# Varying a nanobody against a bacterial ammonia monooxygenase

The nanobody covered a patch of strands and adjoining loops on a bacterial ammonia monooxygenase, where hydrophobic side chains lay among histidines and arginines. Its CDR loops met the strands, while its framework rested against loops and a helical tryptophan.

Target, possibly a single domain: MTRLLSAVLADYGPGMVAFWCPGCQSNHPIRVGPEGHGASWGYNGNPDKPTFTPSVLIRTGHHIPSQAGKRCWCDANRERVEQGKEPHHFTCDVCHSFVTDGRIQFLSDCTHALAGQTVDLPEWPK

Starting nanobody: EVQLVESGGGLVQPGGSLRLSCAASGFTLRFYYSSWVRQAPGKGLEWIGEIKTGGNINYNPSLKSLVTISRDNSKNTLYLQMNSLRAEDTATYYCTAEYFLSPKGSEPEYYWGQGTTVTVSS

Structure prediction before any mutation:
Amino acid sequence: MTRLLSAVLADYGPGMVAFWCPGCQSNHPIRVGPEGHGASWGYNGNPDKPTFTPSVLIRTGHHIPSQAGKRCWCDANRERVEQGKEPHHFTCDVCHSFVTDGRIQFLSDCTHALAGQTVDLPEWPK
Amino acid sequence: EVQLVESGGGLVQPGGSLRLSCAASGFTLRFYYSSWVRQAPGKGLEWIGEIKTGGNINYNPSLKSLVTISRDNSKNTLYLQMNSLRAEDTATYYCTAEYFLSPKGSEPEYYWGQGTTVTVSS
Repeated sequence: MTRLLSAVLADYGPGMVAFWCPGCQSNHPIRVGPEGHGASWGYNGNPDKPTFTPSVLIRTGHHIPSQAGKRCWCDANRERVEQGKEPHHFTCDVCHSFVTDGRIQFLSDCTHALAGQTVDLPEWPK
Repeated sequence: EVQLVESGGGLVQPGGSLRLSCAASGFTLRFYYSSWVRQAPGKGLEWIGEIKTGGNINYNPSLKSLVTISRDNSKNTLYLQMNSLRAEDTATYYCTAEYFLSPKGSEPEYYWGQGTTVTVSS
């Protein structure tokens, strides 16, 4: 069961919180503490109106084992289409946002329908 | 130390079933998008499917009827169930984990295992 810190923010264990992204229609786990390894965000400590710094960037489909930095799965799909084959059903998506005081500002490089819009963070899905 | 370790491969007869495991250590798997990828001898990499952080699963449509992906968060382990195996399913199977989110100025995390080999033969 997902434990909530507020209507908009979930507790994902030590050093981790999550919000529901209305653009991606998925949760985004945000590392806010030193637990584990990897980079973390600054967090204002207010679960009702969270601020994360810096921006949140998601890029899917950009990694193929053994080809990091050279090709991604979206390149592979383009090649399949050029060869007359059906593409795989995943996409190479971008979600780039600022989360400030409980609002999410999507930048124009997002590949989803909320690109360029600012909305309130939605309540965590039940 | 961050690791992904696949296991459960081996020799299986056509029509058989096999469950592969991918144990993660050094990080919490459910915070990552996880996938299974395979490579048949002499062939390129083939994407099998993924499980997202929220639990949604997408499959390669060519393989959807043959495979099931699941994740056990309490064991920090990803699974691939394969049924009705055929000779063309002979391959090395890899699991991957990717934390797609990154702060500005940082790179996403990406890990993959050493693979486990499945041979489907009489």

Every structure and outcome here was computed from models of the interface, not measured. Numbering is sequential along each chain, without an antibody scheme. Each round altered the best binder so far, called the reference.

## Round 1: Tyr99Glu

Tyr99 in CDR3 hydrogen-bonded to the backbone of target Pro29 and Arg31, and lay against both and Trp41. With glutamate, the modelled interaction was about as strong. Glu99 made no steady contact, though a new bond from binder Glu98 to the target's Gly61 backbone may have compensated.

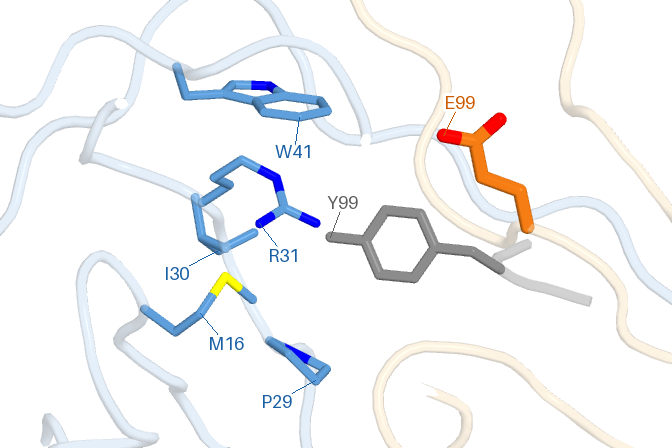
Tyr99Glu, with the old side chain gray, the new one orange, and target residues including Pro29, Arg31 and Trp41 blue. In every panel, a dashed line is a polar contact in that particular model; the description keeps to bonds found in a majority of the models.

## Round 2: Phe100Glu/Leu101Val

In CDR3, Phe100 touched target Arg59 and Thr60, while Leu101 sat among target His28, Pro29, Trp41, Val56 and Ile58. The pair left the modelled interaction essentially unchanged. Glu100 formed a salt bridge with Arg59, perhaps offsetting the shorter Val101, which reached only Trp41.

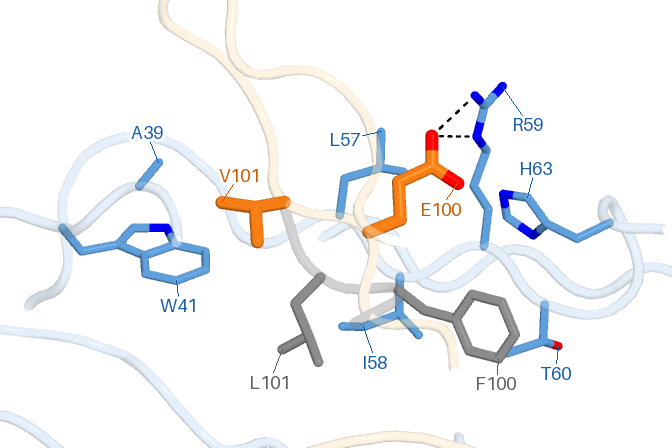
Phe100Glu/Leu101Val beside target Trp41, Ile58, Arg59 and Thr60.

## Round 3: Arg30Trp

Arg30 in CDR1 leaned on target Tyr12. Predicted strength held level with tryptophan. The new ring met the same tyrosine, suggesting that either large side chain could supply this contact.

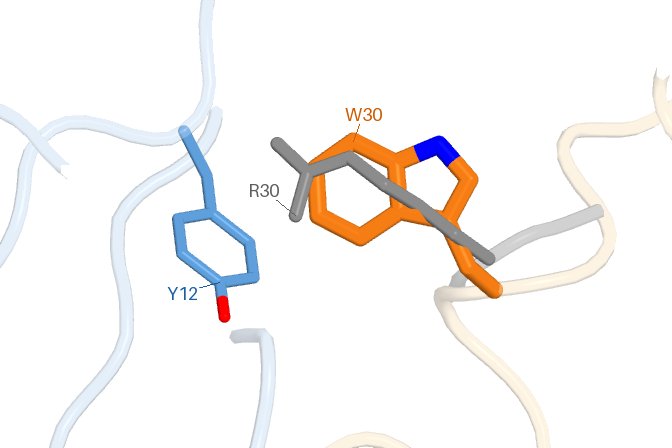
Arg30Trp beside target Tyr12.

## Round 4: Tyr32Glu/Ser102Ile

Tyr32 in CDR1 hydrogen-bonded to target Arg31, and Ser102 in CDR3 paired backbone to backbone with target Leu57. The modelled interaction got weaker. The binder could not be placed reliably, so contacts could neither explain the loss nor assign it to one substitution.

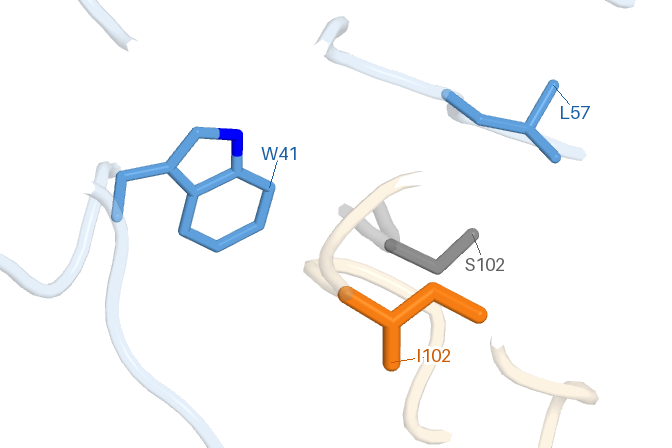
Ser102Ile beside target Trp41 and Leu57.

## Round 5: Ser102Ile/Lys104Ile

Ser102 had its backbone bond to target Leu57, and nearby Lys104 touched target Pro54. Replacing both made little difference to the modelled interaction. Ile104 kept the proline contact, while Ile102 only grazed target Trp41, Ser55 and Leu57. This tolerance cast suspicion on Tyr32Glu in round 4.

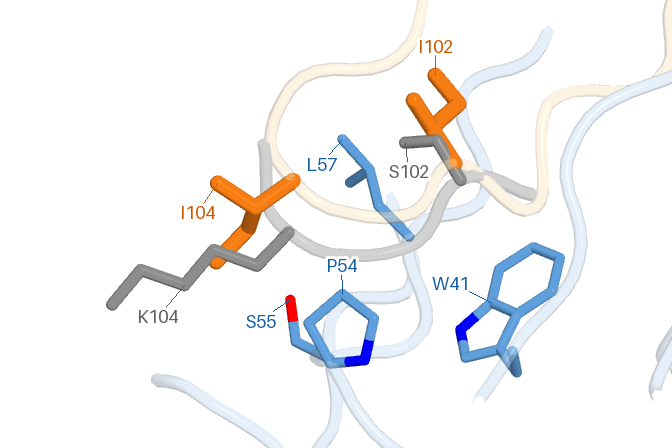
Ser102Ile/Lys104Ile beside target Trp41, Pro54, Ser55 and Leu57.

## Round 6: Phe100Val

Phe100 rested on target Arg59 and Thr60. Valine made the modelled interaction much stronger, and this variant became the reference. Val100 packed against target Ile58 and Thr60 and formed a backbone-to-backbone hydrogen bond with Arg59. A compact, beta-branched residue probably let CDR3 fit more closely along the target strand.

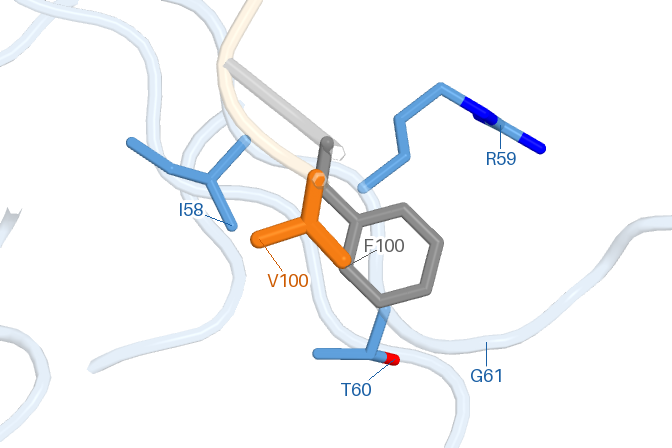
Phe100Val beside target Ile58, Arg59 and Thr60.

## Round 7: Tyr99Lys/Tyr111His

In CDR3, Tyr99 bonded to the backbone of target Pro29 and Arg31, while Tyr111 brushed target His37. Together the substitutions weakened the modelled interaction. Lys99 sat near the positive Arg31, His111 had no stable partner, and binder Tyr32, Glu98 and Val100 lost hydrogen bonds. Charge repulsion was a plausible cause, though not isolated.

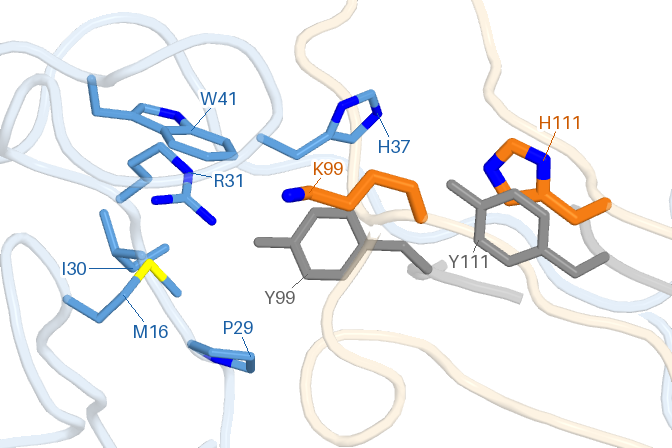
Tyr99Lys/Tyr111His beside target Pro29, Arg31, His37 and Trp41.

## Round 8: Leu101Tyr/Glu109Tyr

Leu101 occupied the pocket around target Trp41, and Glu109, also in CDR3, formed a salt bridge with target Arg31. The modelled interaction came out weaker. Tyr101 bonded to the target's Asn27 backbone but lost Val56, while Tyr109 traded the salt bridge for contact with target His37 and Gly38. Either loss could have mattered.

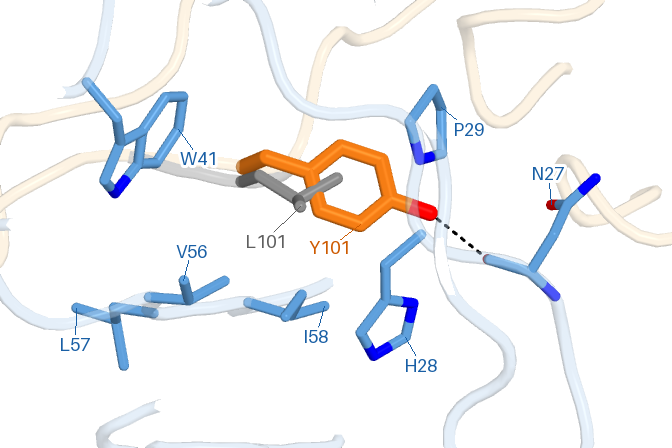
Leu101Tyr beside target Asn27, Trp41, Val56 and Ile58.

## Round 9: Thr53His/Gly54Pro

In CDR2, Thr53 hydrogen-bonded to target Asn27, and the Gly54 backbone to target Ser26. A weaker modelled interaction followed. His53 lay against target Trp20 and Ser26, and the new proline made no lasting contact. The lost bonds probably contributed, since proline has no backbone NH to donate.

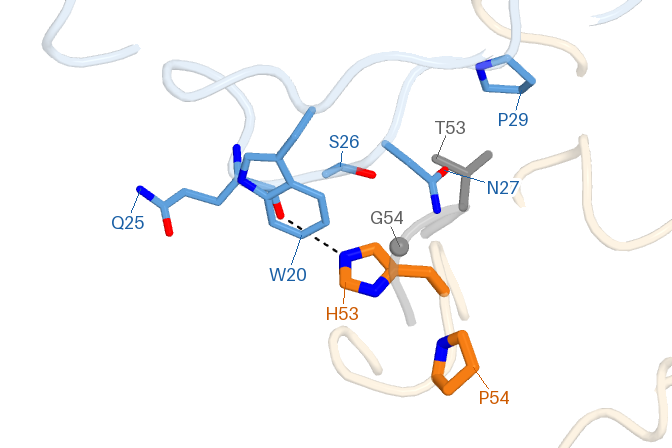
Thr53His/Gly54Pro beside target Trp20, Ser26 and Asn27.

## Round 10: Arg30Tyr/Pro103Ile

Arg30 touched target Tyr12, and Pro103 in CDR3 touched target Ala39, Trp41 and Pro54. The modelled interaction grew stronger, and both substitutions entered the reference. Tyr30 added a hydrogen bond to Tyr12, while Ile103 kept proline's partners. The new bond or a better hydrophobic fit may have helped, even though binder Val100 lost its backbone bond.

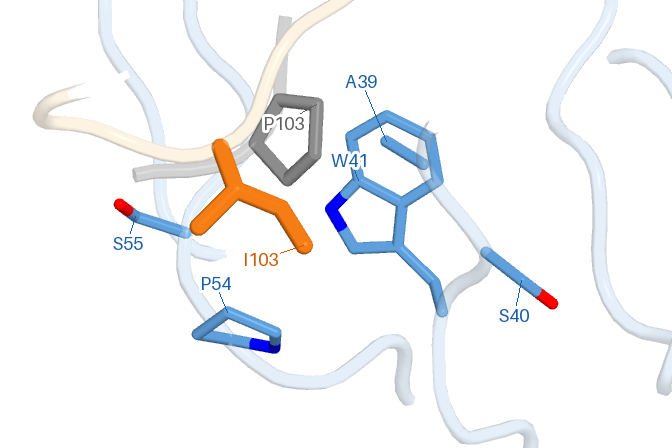
Pro103Ile beside target Ala39, Trp41 and Pro54.

## Round 11: Tyr32Asp

Tyr32 hydrogen-bonded to target Arg31. With aspartate, the modelled interaction weakened sharply. Asp32 found no steady partner, and CDR2 lost bonds to target Asn27, although binder Lys52 gained a salt bridge with target Asp93. Aspartate was probably too short to replace tyrosine, letting the binder shift.

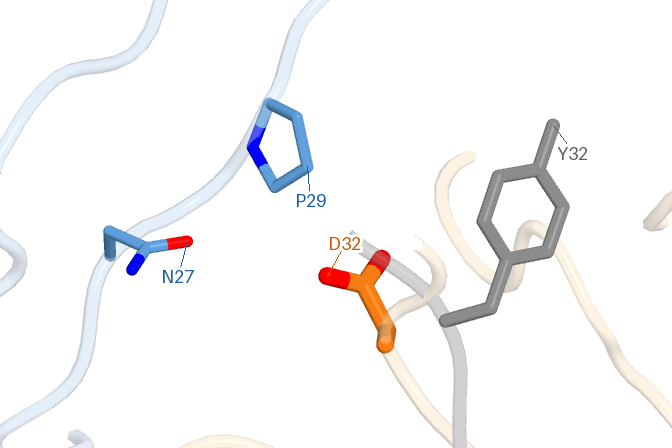
Tyr32Asp near target Asn27 and Pro29, with the old binder overlaid on the new pose.

## Round 12: Ile103Lys

Ile103 covered target Ala39, Trp41 and Pro54. Lysine gave a comparable modelled interaction, so isoleucine stayed. Lys103 kept Trp41 and Pro54 and bonded to the target's Ser40 backbone, its hydrocarbon stem apparently providing enough packing.

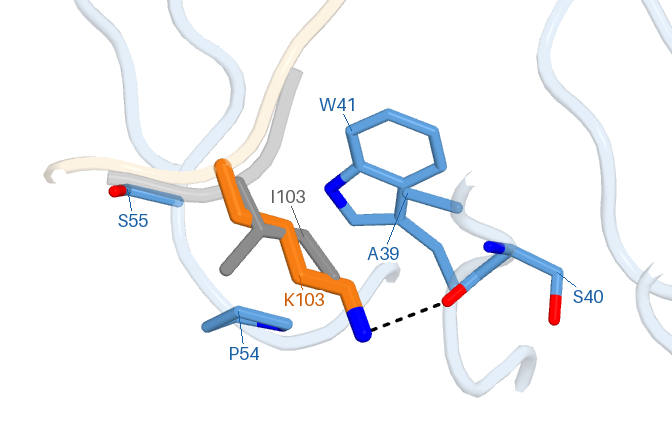
Ile103Lys beside target Ser40, Trp41 and Pro54.

## Round 13: Leu101Phe

Leu101 now nestled among target His28, Ile30, Trp41, Val56 and Ile58. Phenylalanine left the modelled interaction far weaker. It gained target Pro29 but lost Ile30 and Val56, suggesting that a flat ring could not enter where branched leucine did.

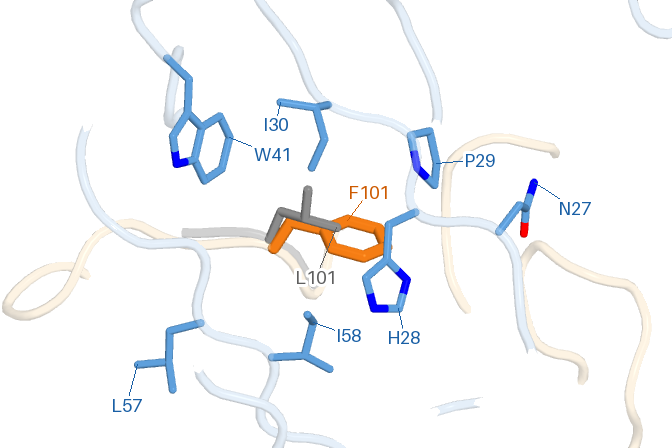
Leu101Phe beside target His28, Pro29, Ile30, Trp41 and Ile58.

## Round 14: Gly54Lys

Binder Gly54 bonded through its backbone to target Ser26 and Asn27. Lysine strengthened the modelled interaction and joined the reference. Lys54 kept the Asn27 bond, lay along Ser26 and bonded to the target's Gln25 backbone. Its side chain likely engaged surface that glycine could not reach.

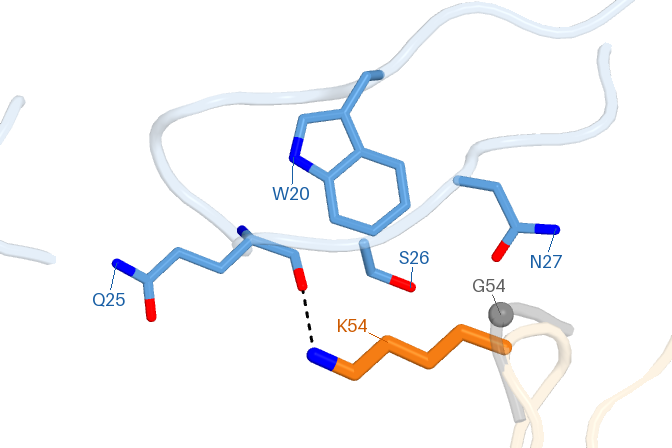
Gly54Lys beside target Gln25, Ser26 and Asn27.

## Round 15: Lys54Arg

Lys54 contacted target Gln25, Ser26 and Asn27. The modelled interaction hardly moved with arginine, and lysine was retained. Arg54 preserved the hydrogen bonds and touched target Trp20 instead of Ser26, so either long, positive side chain seemed suitable.

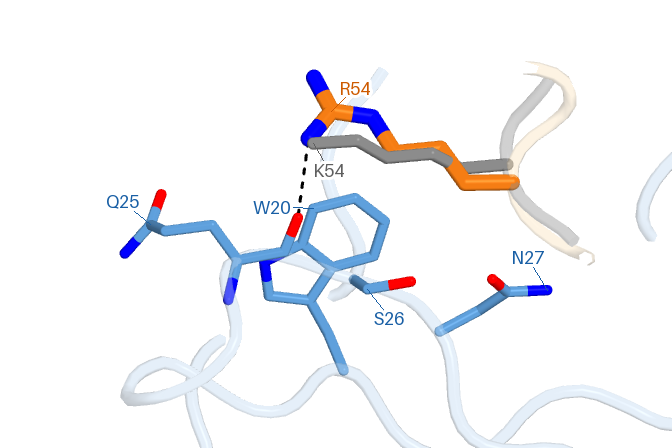
Lys54Arg beside target Trp20, Gln25 and Asn27.

## Round 16: Leu101Trp

Leu101 still reached target Ile30 and Val56 within its pocket. Tryptophan weakened the modelled interaction. Like phenylalanine, it lost both and touched target Pro29. The larger ring cost less, so shape probably mattered more than size alone.

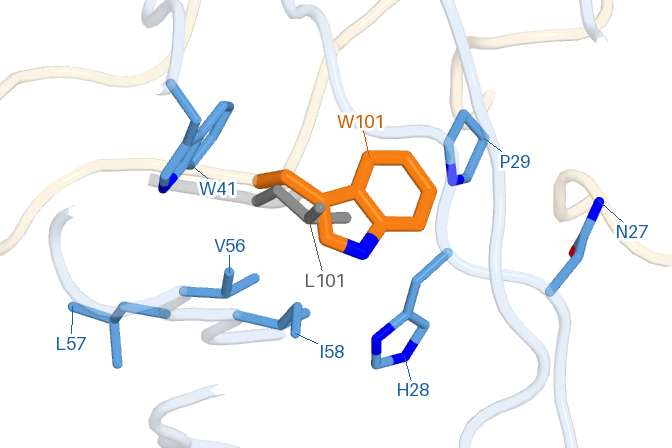
Leu101Trp beside target Pro29, Trp41, Val56 and Ile58.

## Round 17: Tyr30Trp

Binder Tyr30 rested against target Tyr12, by now without a hydrogen bond. No appreciable change appeared in the modelled interaction, and tyrosine stayed. Trp30 made the same contact, consistent with a permissive position.

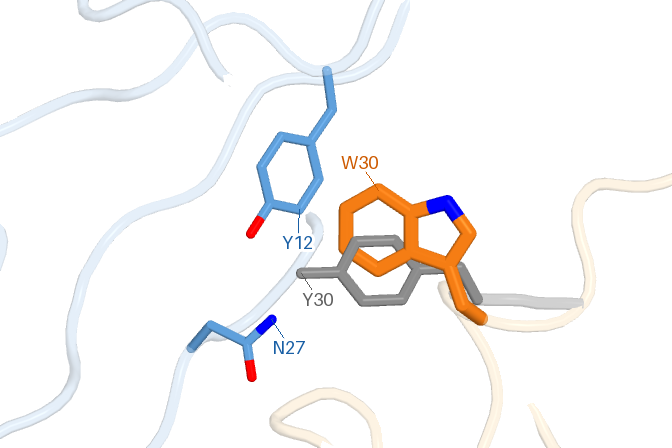
Tyr30Trp beside target Tyr12 and Asn27.

## Round 18: Tyr33Phe

Tyr33 in CDR1 touched target Thr60. Removing its hydroxyl made the modelled interaction much weaker. Phe33 still met Thr60, but binder Phe31, Trp47 and Thr53 lost contact with target Met16, His88 and Pro29, respectively. Local contacts did not explain the drop, although those losses suggested a shifted pose.

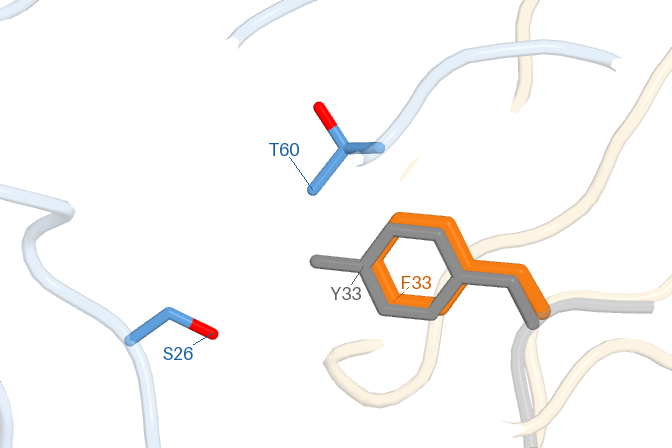
Tyr33Phe beside target Ser26 and Thr60.

## The final design and the target's preferences

The best design came from round 14 and carried Arg30Tyr/Gly54Lys/Phe100Val/Pro103Ile. Its interface was confidently predicted, and its modelled interaction was much stronger than the starting nanobody's.

Final nanobody: EVQLVESGGGLVQPGGSLRLSCAASGFTLYFYYSSWVRQAPGKGLEWIGEIKTKGNINYNPSLKSLVTISRDNSKNTLYLQMNSLRAEDTATYYCTAEYVLSIKGSEPEYYWGQGTTVTVSS

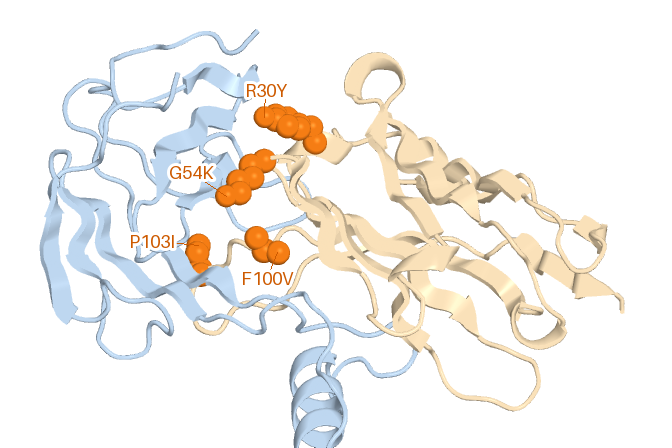
The final complex, with the target pale blue, the binder pale orange and side chains that differ from the start as orange spheres.

In CDR3, the predictions favored branched aliphatic side chains: Val100 against target Ile58, and Leu101 in the pocket lined by target Ile30, Trp41 and Val56. In CDR1 they favored Tyr32 facing target Arg31 and Tyr33 against target Thr60. In CDR2 they favored lysine or arginine at 54, with Thr53 retained, bonding to the target's Gln25–Asn27 stretch.

Binder position 30 accepted several large side chains, and 103 took isoleucine or lysine. The predictions disfavored aromatic rings at binder position 101, phenylalanine at 100 or 33, and aspartate at 32. Evidence against binder Glu32, His53, Pro54, Lys99, Tyr109 and His111 was less certain, because each appeared only alongside another substitution.